Tuning a nanobody against the J domain of rice ERDJ7

The target is the J domain of the rice DnaJ protein ERDJ7: DCYDLLGVKQDANVSEIKKAYYKLSLKHHPDKNPDPESRKLFVKIANAYEILKDESTRGQYDYAI

The starting binder is a nanobody: QVQLVESGGGVVQPGRSLRLSCAASGFTGYILSMGWYRQAPGKQRELVARIYVEVGITNYADSVKGRFTISRDNSKNTMYLQMNSLKPEDTAVYYCAARIIDDGGGIYDHWGQGTQVTVSS

Predicted structure:
């Protein structure tokens, strides 16, 4: 799930989510690792951040899980 | 160059259905998300539905929940919007959009040309 992908708890605030995303994005950025599987992981991490950083999409996601 | 080509628009009566398609081509990176937006005359473009392609999560505008379904064909880079129980308020130009991360790590939004949907008796 999105929280597991970022390594944060479900009650994490936006600041904690943003920090986790930036840390993971530096590790998995396409410039640092061109491997296709690493790029898929980066996309998953980016997807999780986009969902969780916005209260509306996060609320919809939390309701569905 | 990235191309998003919409199809499936038309004129239909209220209560009927339409299915929109969007074919994506010409990109070298990875699709982060795809979505449908719509714009009625005199109004701002609004999100209708989005799919986050690697996690498979979807998001819908409140006005279309339960009536519209976004889906994606994994093998063809084609996205669909199934629009059921259409209302006159759904009349708009519908645009396909994709957010793509390129090989250099840049994230860019791309838009199709739009397809007209008119719901009228």
């Amino acid at each position: 799930d999105c929280y597991d992908l970022l390594g944060v708890k479900q009650d994490a605030n936006v600041s904690e989510i943003k920090k986790a995303y930036y840390k993971l994005s530096l590790k998995h950025h396409p410039d640092k690792n061109p491997d296709p599987e690493s790029r898929k992981l980066f996309v998953k991490i980016a997807n999780a951040y986009e969902i969780l950083k916005d209260e509306s999409t996060r609320g919809q996601y939390d309701y569905a899980i | 160059q990235v191309q998003l080509v919409e199809s499936g628009g038309g004129v239909v009566q209220p209560g009927r259905s339409l299915r929109l398609s969007c074919a994506a081509s010409g990109f070298t990176g990875y699709i982060l998300s795809m979505g449908w937006y719509r714009q009625a005359p005199g109004k701002q473009r609004e999100l209708v539905a989005r799919i986050y392609v690697e996690v498979g999560i979807t998001n819908y505008a409140d006005s279309v929940k339960g009536r519209f379904t976004i889906s994606r064909d994994n093998s063809k880079n084609t996205m669909y919007l199934q629009m059921n129980s259409l209302k006159p308020e759904d009349t708009a130009v519908y645009y396909c959009a994709a957010r793509i991360i390129d090989d250099g790590g840049g994230i860019y939004d791309h838009w199709g040309q739009g397809t007209q949907v008119t719901v009228s008796s």

Residues are numbered sequentially along each chain, without an antibody numbering scheme. All structures and binding effects here, however plausible, are predictions and have not been measured.

The site is mostly helical. Target Asn47 lies in the middle, hydrogen bonding with the backbone of the nanobody's first two binding loops, CDR1 and CDR2. To one side are the target's Val43, Phe42, Lys44 and Arg39, with a loop carrying Pro30 nearby. To the other are its Glu50, Ile51, Thr57, Gln60 and Tyr61. Each variant is made from the best design so far, the working design, and is compared with it.

The first variant is L32A + Y52G + D103Y. Binder Leu32 rests against target Val43 and makes a backbone hydrogen bond to Asn47, binder Tyr52 covers target Asn47 and Ile51, and binder Asp103 forms a salt bridge with target Arg39. The result is a much poorer predicted binder, with no reliable placement on the target. Losing packing and a charge pair together could explain this, but the swaps cannot be judged separately.

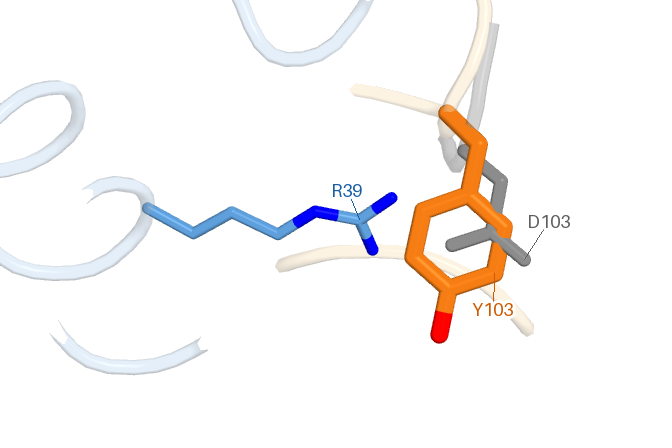
D103Y near target Arg39, with the variant overlaid on the earlier pose, the old side chain in gray, the new one in orange and the target in blue. Dashes in these pictures mark polar contacts in a single prediction; the text goes by what most predictions agree on, which may be fewer bonds.

Next comes Y52L + N59R + R99K. Besides Tyr52, this changes binder Asn59, which touches target Thr57 and hydrogen bonds to Gln60, and binder Arg99, which pairs with target Glu50. Predicted affinity decreases, and the binding geometry becomes uncertain. Leucine keeps a hydrophobic surface and lysine keeps a positive charge, so altered shape or reach may matter, as may the added arginine.

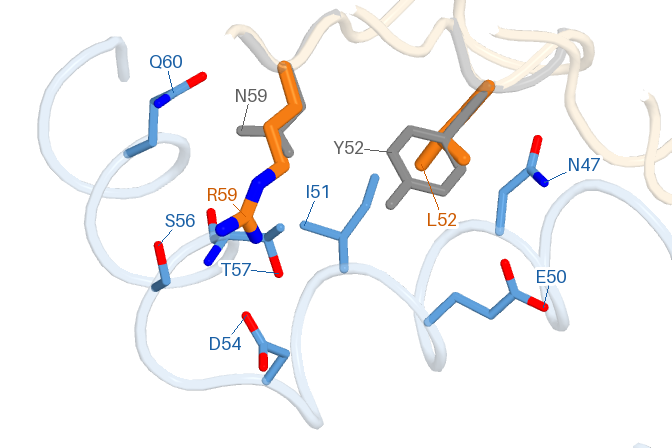
Y52L and N59R overlaid on the earlier pose, near target Asn47, Ile51, Thr57 and Gln60.

L32Y changes only the CDR1 leucine that sits against target Val43. The swap is predicted to be harmful, and no dependable pose emerges. A tyrosine ring may be too large for a position where the backbone must come close to target Asn47.

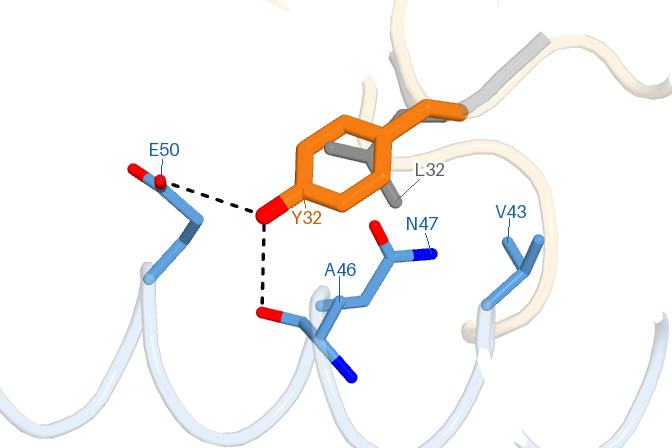
L32Y with target Val43, Ala46, Asn47 and Glu50.

E54V replaces a CDR2 glutamate that lies against target Val43 and Lys44 and bonds through its backbone to Asn47. This variant is a poorer predicted binder. Its contacts cannot be read with confidence, but valine branches right beside the backbone and might crowd this part of the loop.

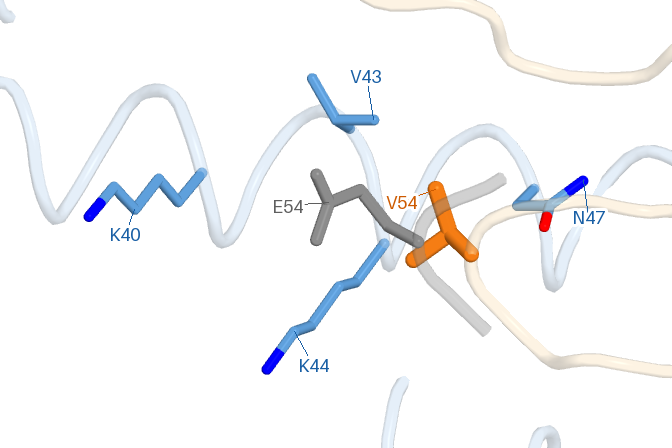
E54V with target Lys40, Val43, Lys44 and Asn47.

In CDR3, I101Y replaces an isoleucine that touches target Pro30 and Phe42. The modelled interface improves, and the swap enters the working design. Tyr101 keeps the contact with Phe42 and leans on target Arg39 in place of Pro30. An aromatic ring is a good partner for both phenylalanine and arginine, which probably outweighs a new close approach between two positive charges, binder Arg99 and target Lys53.

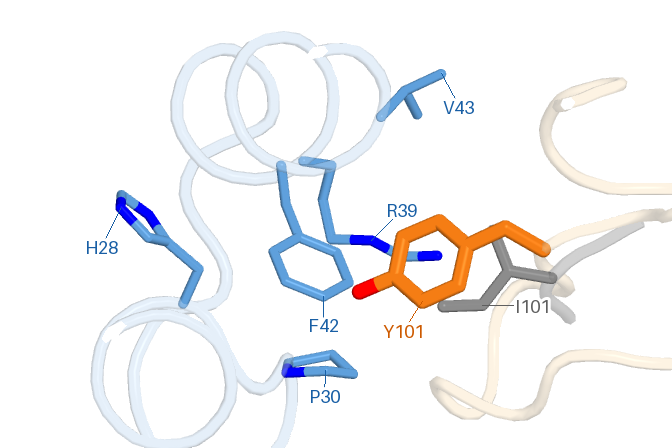
I101Y with target His28, Pro30, Arg39, Phe42 and Val43.

L32I + Y52Q + D103L follows. In the working design, Leu32 now touches target Ala46 as well as Val43, Tyr52 still covers target Asn47 and Ile51, and Asp103 only grazes target Pro30 and Arg39. Predicted affinity decreases sharply, leaving no trustworthy pose. Trading an aromatic ring for a flexible, polar glutamine is one plausible cause, though either of the other swaps could contribute.

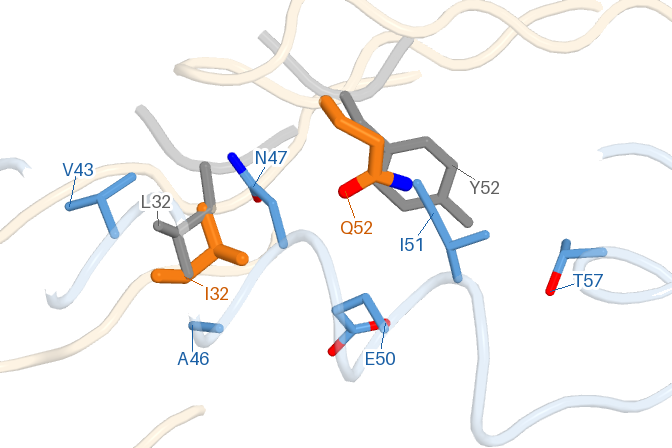
L32I and Y52Q with target Val43, Ala46, Asn47 and Ile51.

Y52L + E54K + D103E alters the same tyrosine and lightly engaged aspartate, along with the glutamate beside target Val43 and Lys44. The combination is predicted to be strongly deleterious, and the nanobody has no well-defined position. The ring at binder position 52 is gone, and a lysine at 54 could repel target Lys44, but neither effect is isolated here.

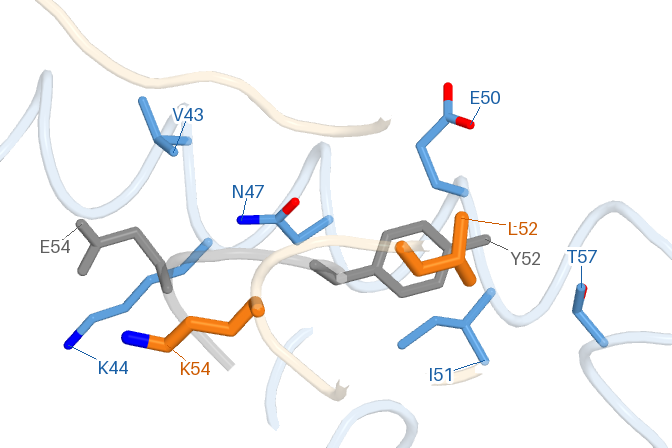
Y52L and E54K with target Val43, Lys44, Asn47 and Ile51.

Y30L + L32T + V55H spans two loops. Binder Tyr30 lies along target Arg39, Lys40 and Val43, Leu32 meets target Val43 and Ala46, and Val55 fits against target Lys44 and Asn47. The modelled interface deteriorates badly, to the point that no pose can be trusted. Putting more polar side chains at two hydrophobic positions near target Asn47 may be part of the cost.

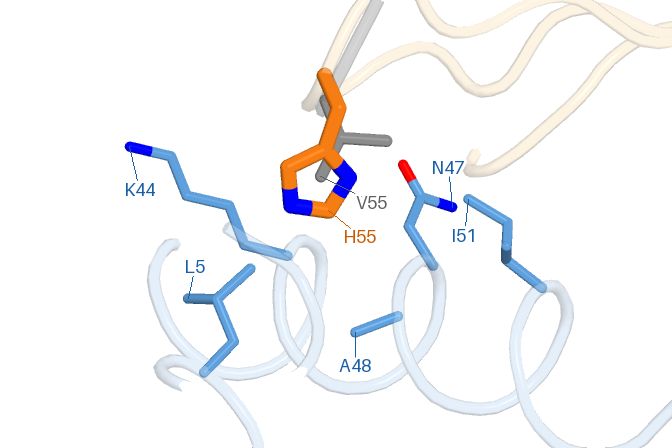
V55H overlaid on the earlier pose, near target Leu5, Lys44, Asn47 and Ile51.

D103N removes the charge from the CDR3 aspartate, which at this stage just brushes target Pro30 and Arg39. The swap is predicted to be neutral and is not kept. Asn103 hydrogen bonds to target Arg39, and binder Tyr52 picks up contact with target Glu50. An uncharged polar group seems an adequate substitute here.

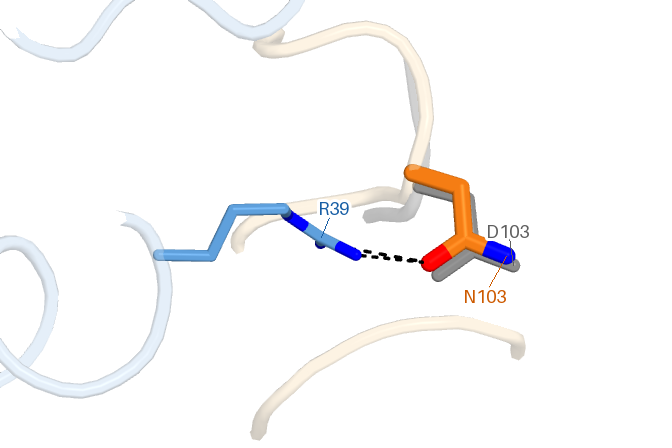
D103N with target Arg39.

Y52A trims the CDR2 tyrosine over target Asn47 and Ile51 down to a methyl group. Predicted affinity decreases steeply, and the complex has no reliable geometry. This single swap shows that the model depends on the tyrosine side chain, probably because its broad ring covers hydrophobic Ile51 as alanine cannot.

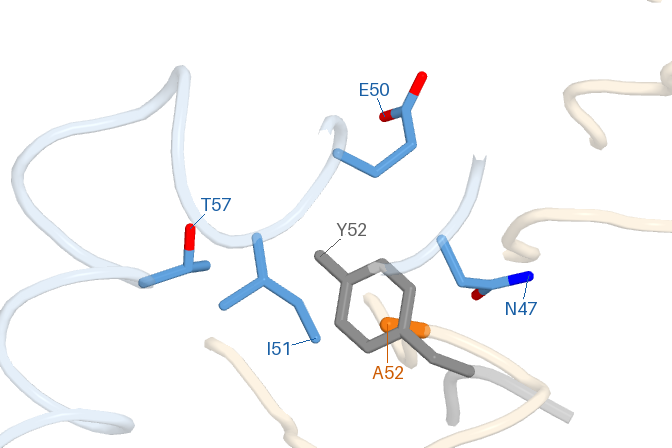
Y52A with target Asn47, Glu50, Ile51 and Thr57.

E54A makes the same cut at the glutamate against target Val43 and Lys44. This is a far better predicted binder, and it becomes the working design. Ala54 retains both contacts and the backbone hydrogen bond to target Asn47, while binder Tyr52 gains contact with target Glu50. So little changes that the contacts alone do not explain the size of the gain. Removing the charge is unlikely to be the whole answer, since valine did that too and fared worse. A small, unbranched side chain may simply let the loop settle against the helix.

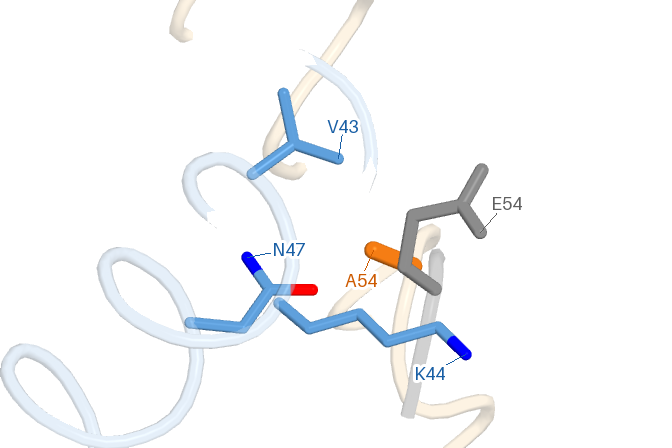
E54A with target Val43, Lys44 and Asn47.

Next door, V55T puts a hydroxyl in place of one methyl of the valine touching target Lys44 and Asn47. The swap is predicted to be very harmful. Thr55 keeps its contact and backbone hydrogen bond with Asn47 but loses the packing against Lys44. Because the two side chains have nearly the same shape, the position appears to need a nonpolar surface, perhaps to meet the hydrocarbon stem of the lysine.

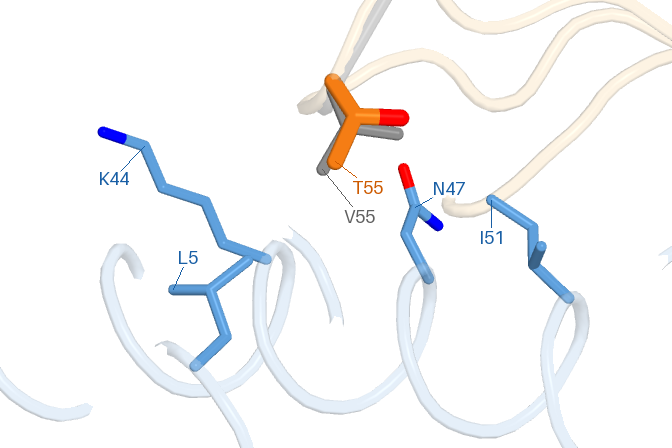
V55T with target Leu5, Lys44, Asn47 and Ile51.

G104Y adds a large ring at a CDR3 glycine that skims target His29 and Pro30. Predicted affinity is about the same, and the glycine stays. Tyr104 makes only the same glancing contacts, suggesting that the extra bulk finds little to engage.

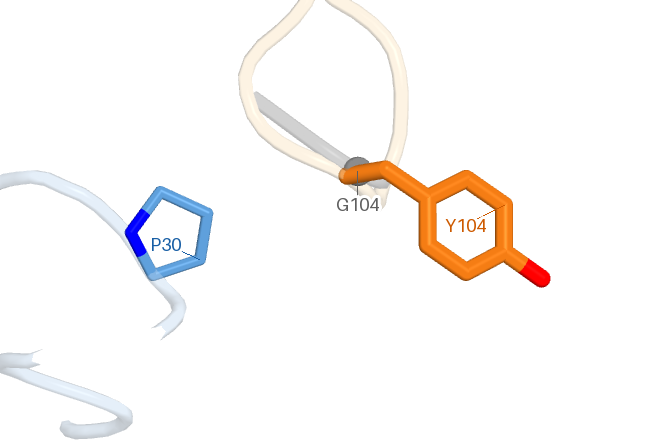
G104Y with target Pro30.

In G29Y + V53L + D103T, binder Gly29 and Val53 start with only faint contacts, to target Arg39 and Asn47 respectively, while Asp103 once again has a salt bridge to Arg39 in the working design. The modelled interface deteriorates greatly. Tyr29 finds no stable partner, Leu53 remains marginal, and Thr103 merely brushes target Asp31. Binder Tyr52 also loses target Glu50, and Tyr101 shifts from target Val43 toward Pro30. The lost salt bridge and disturbed aromatic packing may both matter, though no single swap can be blamed.

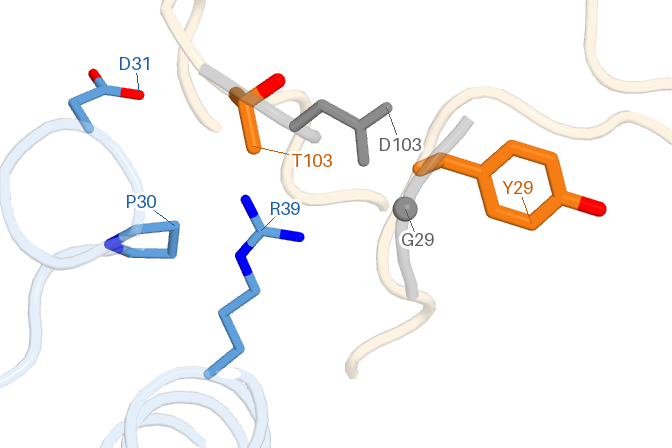
D103T and G29Y with target Pro30, Asp31 and Arg39.

R50L replaces a CDR2 arginine that has no consistent contact with the target. It is predicted to be harmless but is not carried forward. Leu50 is equally unengaged, which may explain the indifference, and a new contact between binder Tyr52 and target Thr57 brings no evident benefit.

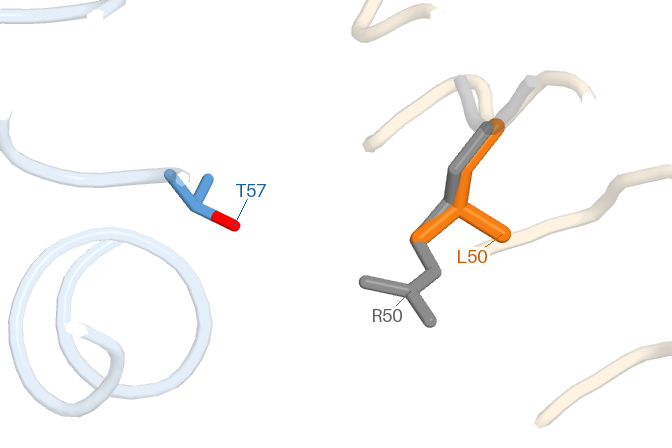
R50L with target Thr57.

Y52G removes the side chain that now spans target Asn47, Glu50 and Ile51. The variant is a much poorer predicted binder and cannot be placed with confidence. This agrees with the alanine result and suggests that the ring is still needed with Ala54 present.

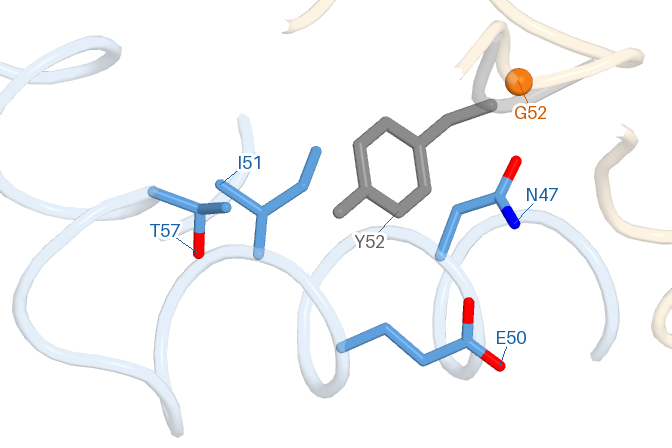
Y52G overlaid on the earlier pose, near target Asn47, Glu50, Ile51 and Thr57.

T58I changes a CDR2 threonine with no lasting target contact. The swap is predicted to be neutral, and the working design is unchanged. Ile58 does not engage the target either, so its added hydrophobic surface probably goes unused.

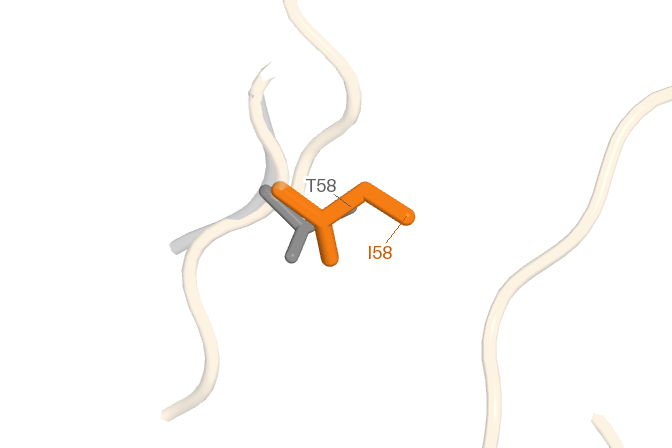
T58I, with no target residue close enough to be drawn.

Y30E + N59I + G104H touches all three loops. Binder Tyr30 rests on target Arg39 and Val43, Asn59 meets target Thr57 and hydrogen bonds to Gln60, and Gly104 skims target His29 and Pro30. Predicted affinity increases, and all three swaps are kept. Glu30 forms a salt bridge with target Arg39, Ile59 lies against target Thr57 and Gln60, and His104 stays peripheral. Binder Ser33 gains a hydrogen bond to target Glu50, and Tyr101 gains a backbone hydrogen bond to target Arg39. The new charge pair and the isoleucine packing are plausible contributors, but the credit belongs to the set.

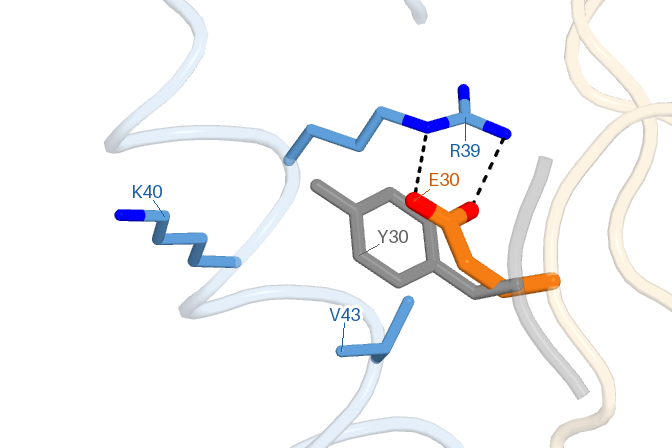
Y30E with target Arg39, Lys40 and Val43.

The best design overall carries Y30E + E54A + N59I + I101Y + G104H. It is a far better predicted binder than the starting nanobody, and its interface is modelled with confidence.

Its sequence is: QVQLVESGGGVVQPGRSLRLSCAASGFTGEILSMGWYRQAPGKQRELVARIYVAVGITIYADSVKGRFTISRDNSKNTMYLQMNSLKPEDTAVYYCAARIYDDHGGIYDHWGQGTQVTVSS

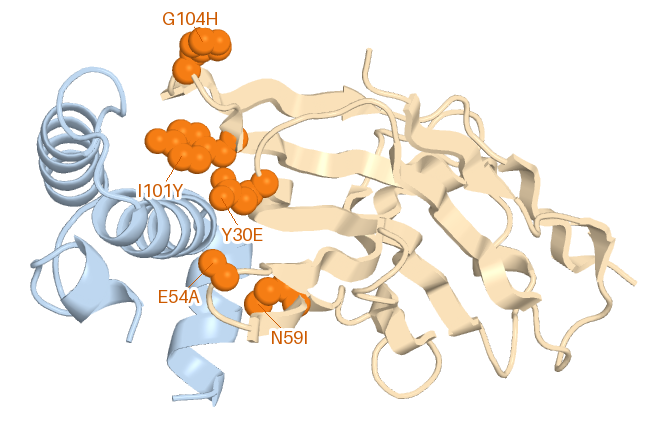
The final complex, with the target in pale blue, the binder in pale orange and the side chains that differ from the start as orange spheres.

The predictions favor a binder that holds its backbone close to target Asn47, hydrogen bonding through binder positions 32, 53, 54 and 55, and surrounds that residue with well-fitted side chains. Single swaps give the clearest guidance: tyrosine at 52 to cover target Ile51 and Glu50, a small alanine at 54 beside target Val43, nonpolar valine at 55 against target Lys44, and leucine in preference to tyrosine at 32. At binder position 101, they favor a tyrosine against target Arg39 and Phe42.

Around this core, the favored design matches charges, with binder Glu30 and Asp103 facing target Arg39 and binder Arg99 and Arg50 facing target Glu50, while Ile59 covers target Thr57 and Gln60. The individual value of these contacts is less certain, since D103N and R50L were each neutral in earlier designs. Extra bulk at binder positions 58 and 104 brings no predicted gain by itself. The changes to avoid are stripping the ring from 52, putting a branched valine at 54, making 55 polar and crowding 32 with a tyrosine.